Interviewer: The target is an ABM domain-containing protein: MSTLLGIARFTFHPGKVDEFKRLSRECMRVVRELDTGTLRYEIFLNDDESQAMVIEEYVDERALIEHSAHIGADLSAAIIATGTVHGELLGDLSDGFRAQIAGGPVQSFSSFLSKD

The starting binder is: SLKEEIEEAIDVLELLISLFKFFVNFMVWGLENGGGDKDKELKRAFKKFVKRFLKHIKNQVEEIEELVEKYLKQ

The two are predicted to dock like this:
Amino acid sequence: MSTLLGIARFTFHPGKVDEFKRLSRECMRVVRELDTGTLRYEIFLNDDESQAMVIEEYVDERALIEHSAHIGADLSAAIIATGTVHGELLGDLSDGFRAQIAGGPVQSFSSFLSKD
Amino acid sequence: SLKEEIEEAIDVLELLISLFKFFVNFMVWGLENGGGDKDKELKRAFKKFVKRFLKHIKNQVEEIEELVEKYLKQ
């Protein structure tokens, strides 16, 4: 098992979708310009643009940490203010890393079956 | 209404604190188990992240205080 997949699901506060879009473009710039271990970074909106899903893929735990550092606190806090967010990490996290994030807002899921 | 604004501001604060805990926990994990002393840039970025994120939490607390004062004066 080699990569980690992150899923973030946003439900926007009323009137916040345009700010979320602006902040998301800044996040995409950060990924394109600074990240080296981010393999996928895609943002999707539902039909009425009340919700977004973000799909992220990282080569390893270090890449995830470095991505978070590149985004930084200001951009992170601004996105958090646009709505409620629920997050998942999919993949085989080290036992210590999984324990460290347990009980927090991001739920982890281990690999069970994969076509490849 | 001001009541609804206060409730939303509190919800934002709760999410900020929850995600701050998540970010701190996993950055500390990375420093302790990945690179140790050799990760000077990660350590520097973590210190900056903590300082800046705490400022956002403080600002949100101040916003709630201001909204409550405004509510009590209406």

All structures and effects on binding here are computed predictions, plausible but unmeasured.

What does the binder substitution W29H do?

Designer: Computed binding is about level, so the parent sequence stays. Trp29, on binder helix 1, lies against target Gly96, Phe97 and Gln100. Histidine gives up Gln100 but hydrogen-bonds to target Glu61 and Ser94, which may offset its smaller ring.

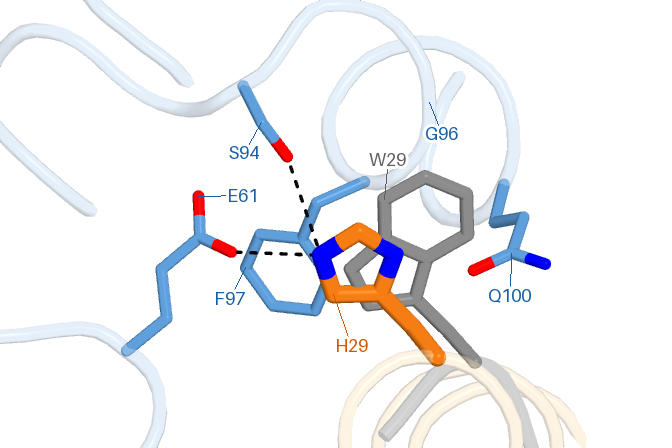
W29H beside target Glu61, Ser94, Phe97 and Gln100, with the old side chain gray, the new one orange and target residues blue. Dashes in these pictures mark polar contacts in a single prediction; the text counts only contacts that most of the models share.

Interviewer: What about V12F, N25Q and R52Y together?

Designer: They are expected to hurt and are dropped. In the parent sequence, Val12 touches target Ala81, Asn25 hydrogen-bonds to target Gln100's backbone, and Arg52 pairs with target Asp74. Tyrosine cannot supply that charge, but the variant has no reliable placement, so the cause is uncertain.

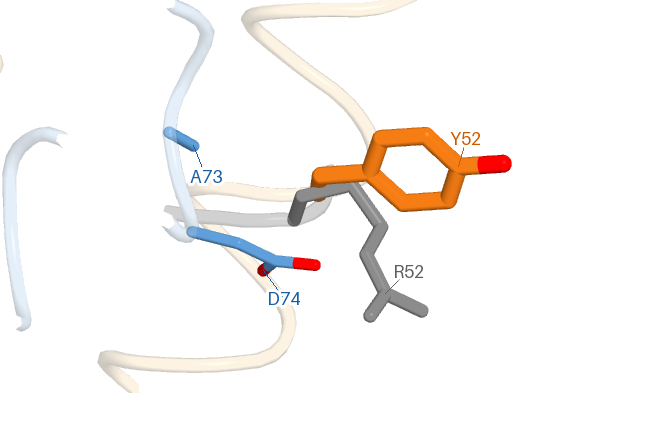
R52Y beside target Ala73 and Asp74.

Interviewer: And W29L with G34Y?

Designer: That is a poorer predicted binder, so neither is kept. Leucine removes the aromatic ring facing target Phe97, while tyrosine replaces a flexible loop glycine that grazes target Arg62. Either could matter, and the modelled complex is too uncertain to tell.

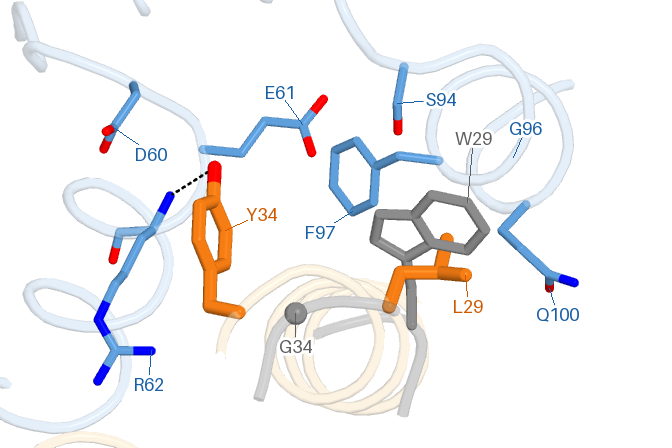
W29L and G34Y near target Arg62, Gly96, Phe97 and Gln100.

Interviewer: How does L15R fare?

Designer: Predicted binding hardly moves, and leucine stays. On binder helix 1, Leu15 rests against target Ile80 and Val85. Arginine still touches Ile80 and hydrogen-bonds to target His13 and the backbone of Ile80 and Gly83. Lost packing, at Val85 and by binder Val12, Leu19 and Asn25, may cancel those gains.

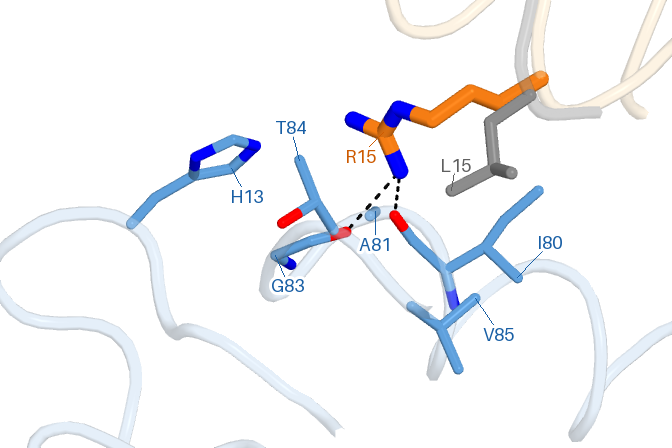
L15R among target His13, Ile80, Gly83 and Val85.

Interviewer: What happens with R52H and H56F?

Designer: Computed binding goes down, and both are discarded. On binder helix 2, Arg52 forms a salt bridge to target Asp74 and His56 hydrogen-bonds to it. The variant cannot be placed with confidence, but weakening the polar partners of that carboxylate is a plausible cause.

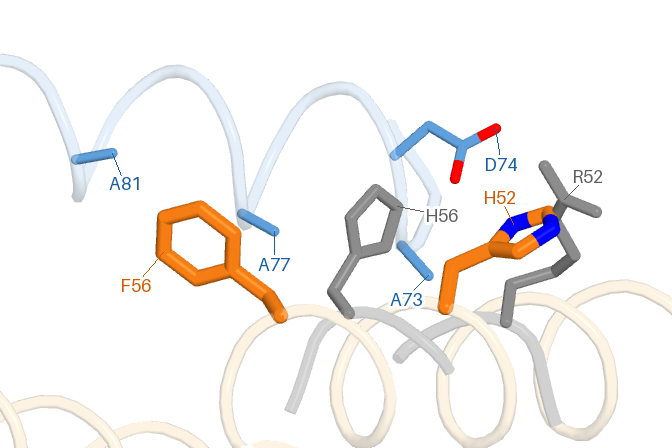
R52H and H56F near target Ala73, Asp74 and Ala77.

Interviewer: And L19Y?

Designer: It is a far better predicted binder and becomes the parent sequence. Leu19, on binder helix 1, touches target Ile80 and Pro105. Tyrosine keeps both and reaches target strand residues Val85 and Val106, suggesting that its ring fills hydrophobic space that leucine leaves open. Binder Phe23 and Phe53 also gain contacts, while Phe26 leaves target Leu64.

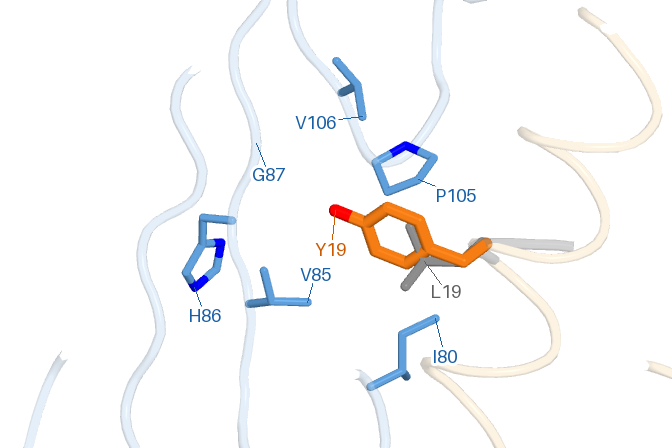
L19Y among target Ile80, Val85, Pro105 and Val106.

Interviewer: What does a round with W29Y and F49L give?

Designer: Computed binding drops sharply, so the parent sequence stands. Binder Tyr29 gains a hydrogen bond to target Ser94 but loses tryptophan's contact with Ile65. On binder helix 2, Phe49 covers target Gly72 and Ala73, whereas leucine only brushes Ala73. Both smaller side chains cover less, but their effects cannot be separated.

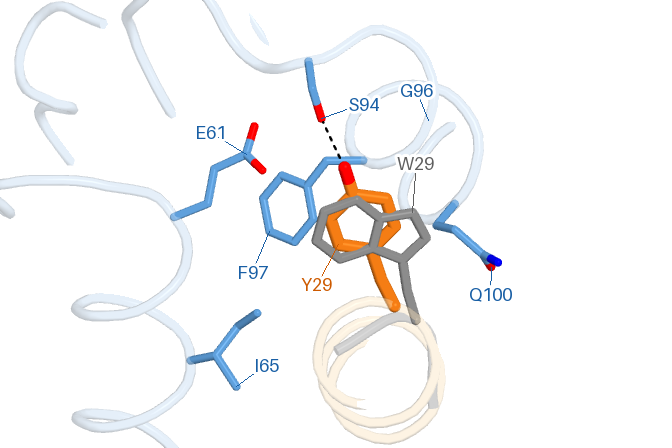
W29Y near target Ile65, Ser94, Phe97 and Gln100.

Interviewer: How about F23D, K38Q and F53M?

Designer: The combination is expected to hurt and is set aside. Binder Phe23 sits against target Ser68 and Ser76, while aspartate scarcely reaches Ser76. Binder Gln38 trades a salt bridge with target Glu66 for hydrogen bonds to Glu66 and Arg62, and binder Met53 still touches target Ala73 and Ala77. Putting a charge where a ring packs may be costly, though this round does not isolate it.

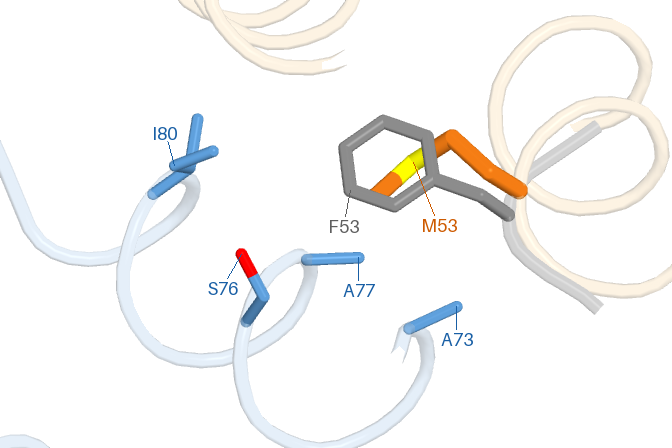
F53M beside target Ala73, Ser76, Ala77 and Ile80.

Interviewer: And K38D alone?

Designer: It is predicted to be roughly neutral, and lysine stays. Binder Lys38's salt bridge to target Glu66 disappears, and aspartate finds no lasting partner, so that pairing seems to contribute little.

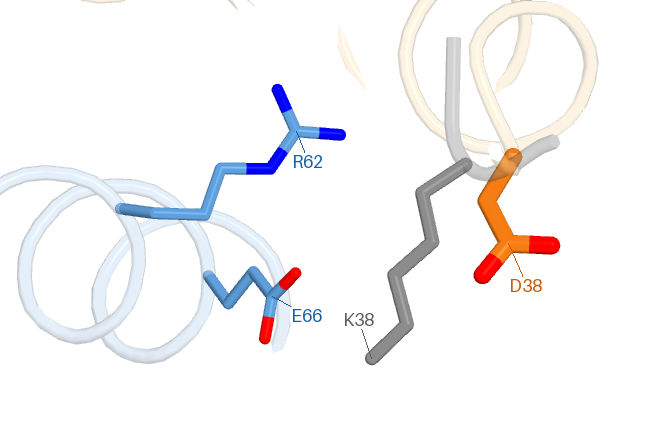
K38D near target Arg62 and Glu66.

Interviewer: What of K38R, L42W and F53V?

Designer: They make a far poorer predicted binder and are not kept. Along helix 2 of the parent sequence, Lys38 meets target Glu66, Leu42 meets target Ile65, and Phe53 meets target Ala73 and Ala77. Arginine preserves the charge, while tryptophan might crowd its site and valine leave a gap. With no dependable arrangement for the variant, that remains conjecture.

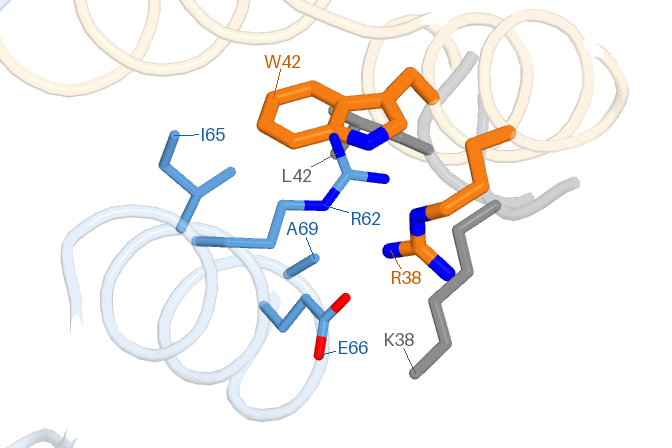
L42W and K38R laid onto the parent sequence's pose, near target Arg62, Ile65, Glu66 and Ala69.

Interviewer: What do L15Q and V28R do?

Designer: Computed binding goes up, and both enter the parent sequence. Binder Gln15 retains leucine's packing while its amide hydrogen-bonds to the backbone of target Ile80, Gly83 and Val85. Further along binder helix 1, Val28 has no regular partner, but the longer arginine hydrogen-bonds to target Gln100. Either substitution, or both, could be responsible.

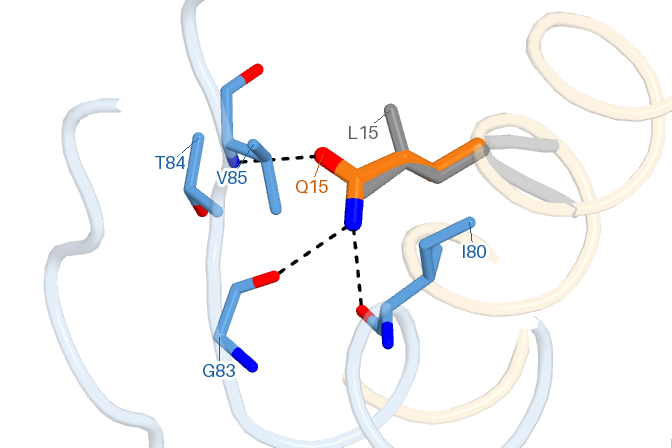
L15Q beside target Ile80, Gly83, Thr84 and Val85.

Interviewer: And Y19W, V24Y and F26I?

Designer: Together they are expected to help, and all are carried forward. Binder Trp19 keeps tyrosine's contacts, adds target His86 and hydrogen-bonds to target Val85's backbone, although binder Gln15 lets go of target Ile80 and Gly83. Binder position 24 stays clear of the target. Binder Ile26 holds target Ile65 and Phe97 but loses Ser68 and Ile101. The larger ring at 19 is a tempting explanation, but no round tests it alone.

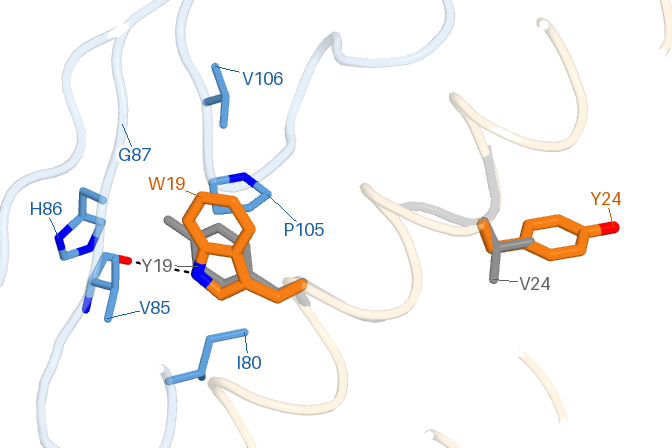
Y19W and V24Y, with target Ile80, Val85, His86, Pro105 and Val106.

Interviewer: How do S18T, G30E and A45G compare?

Designer: Predicted binding is much the same, so none is adopted. Binder Thr18 sits more firmly on target Pro105. Binder Glu30 replaces glycine's backbone hydrogen bond to target Arg62 with a salt bridge and touches Ile65, while binder Gly45 loses a glancing contact with target Ala69. Binder Asp39 and Leu42 release Arg62 and Ile65, so those target residues may simply be swapping partners.

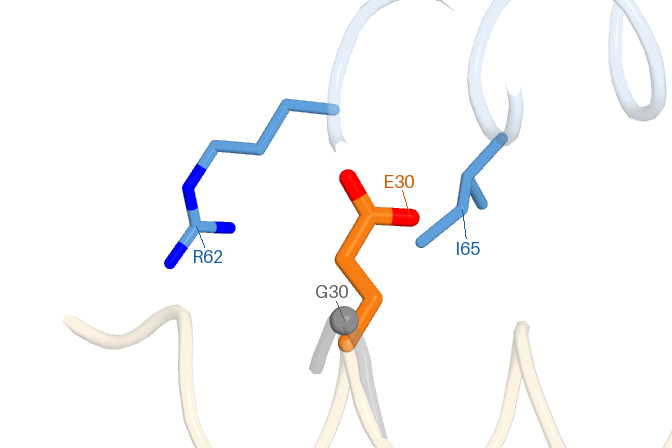
G30E beside target Arg62 and Ile65.

Interviewer: What about S18I?

Designer: It makes little computed difference, and serine stays. Ser18, on binder helix 1, only skims target Pro105. Isoleucine packs against it, and binder Phe53 gains target Ile80. The contacts do not explain why this brings no predicted benefit.

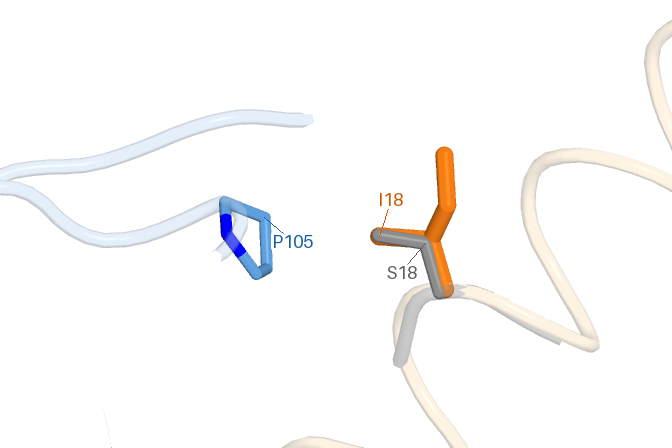
S18I beside target Pro105.

Interviewer: And F49W?

Designer: It is a comparable predicted binder, so phenylalanine remains. Both rings cover target Gly72 and Ala73, though binder Phe23 loses target Ser76 in the variant. Those small residues probably offer a flat surface that phenylalanine already covers adequately.

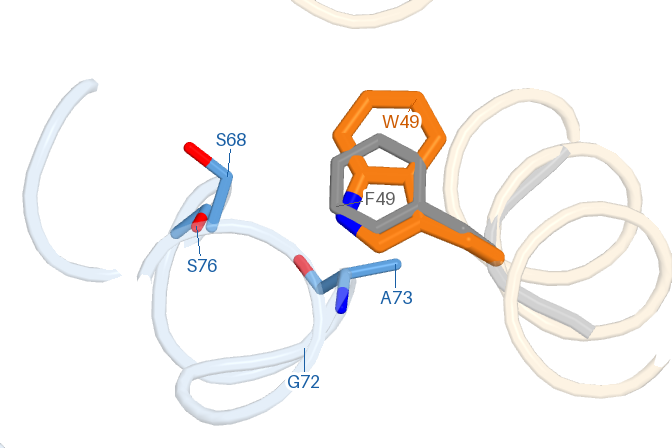
F49W near target Ser68, Gly72, Ala73 and Ser76.

Interviewer: What does D39P do?

Designer: Computed binding holds steady, and the parent sequence is unchanged. Proline removes the salt bridge from binder Asp39, early in helix 2, to target Arg62. The backbone of binder Asn33 hydrogen-bonds to that arginine instead, perhaps compensating.

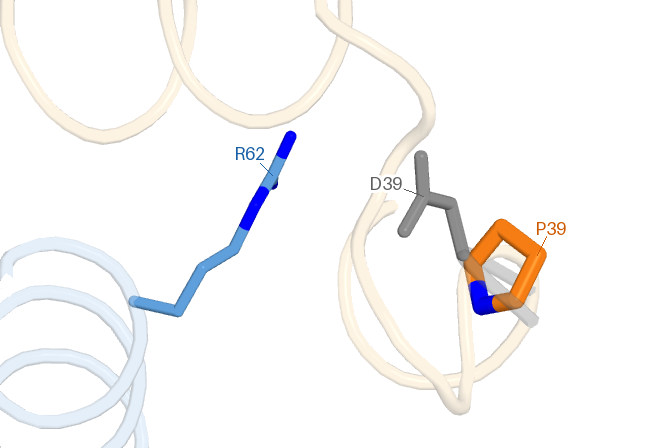
D39P near target Arg62.

Interviewer: Which design ranks highest overall?

Designer: The one carrying L15Q, L19W, V24Y, F26I and V28R, a far better predicted binder than the start, with a confidently modelled interface: SLKEEIEEAIDVLEQLISWFKFFYNIMRWGLENGGGDKDKELKRAFKKFVKRFLKHIKNQVEEIEELVEKYLKQ

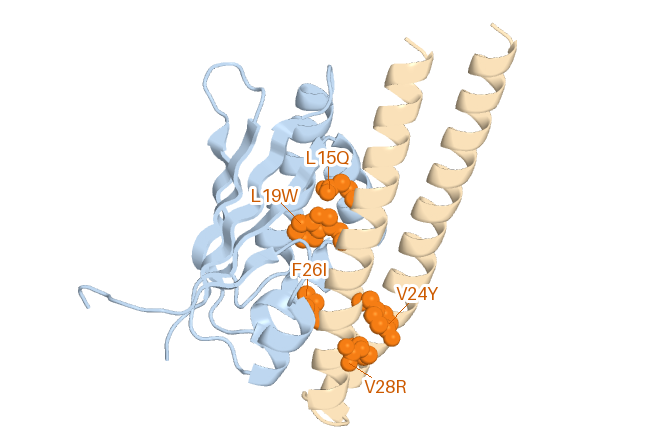
The final complex, with the target pale blue, the binder pale orange and side chains that differ from the start as orange spheres.

Interviewer: What does this target want from a binder?

Designer: The predictions most clearly favor a large aromatic at binder position 19, against target Ile80, Val85, Pro105 and Val106. Hydrophobic binder residues 16, 22, 23, 26 and 27 extend that face. Binder Gln15 and Arg28, favored as a pair, add hydrogen bonds to target Val85 and Gln100.

They also favor keeping tryptophan or histidine at binder position 29, aromatics at 23, 49 and 53, and Arg52 and His56 facing target Asp74. Avoid replacing those rings with small or charged side chains, or removing Asp74's partners, though these warnings rest on combined substitutions. The salt bridges from binder positions 38 and 39 each appear dispensable, and extra bulk at 18 or 49 brings no predicted gain.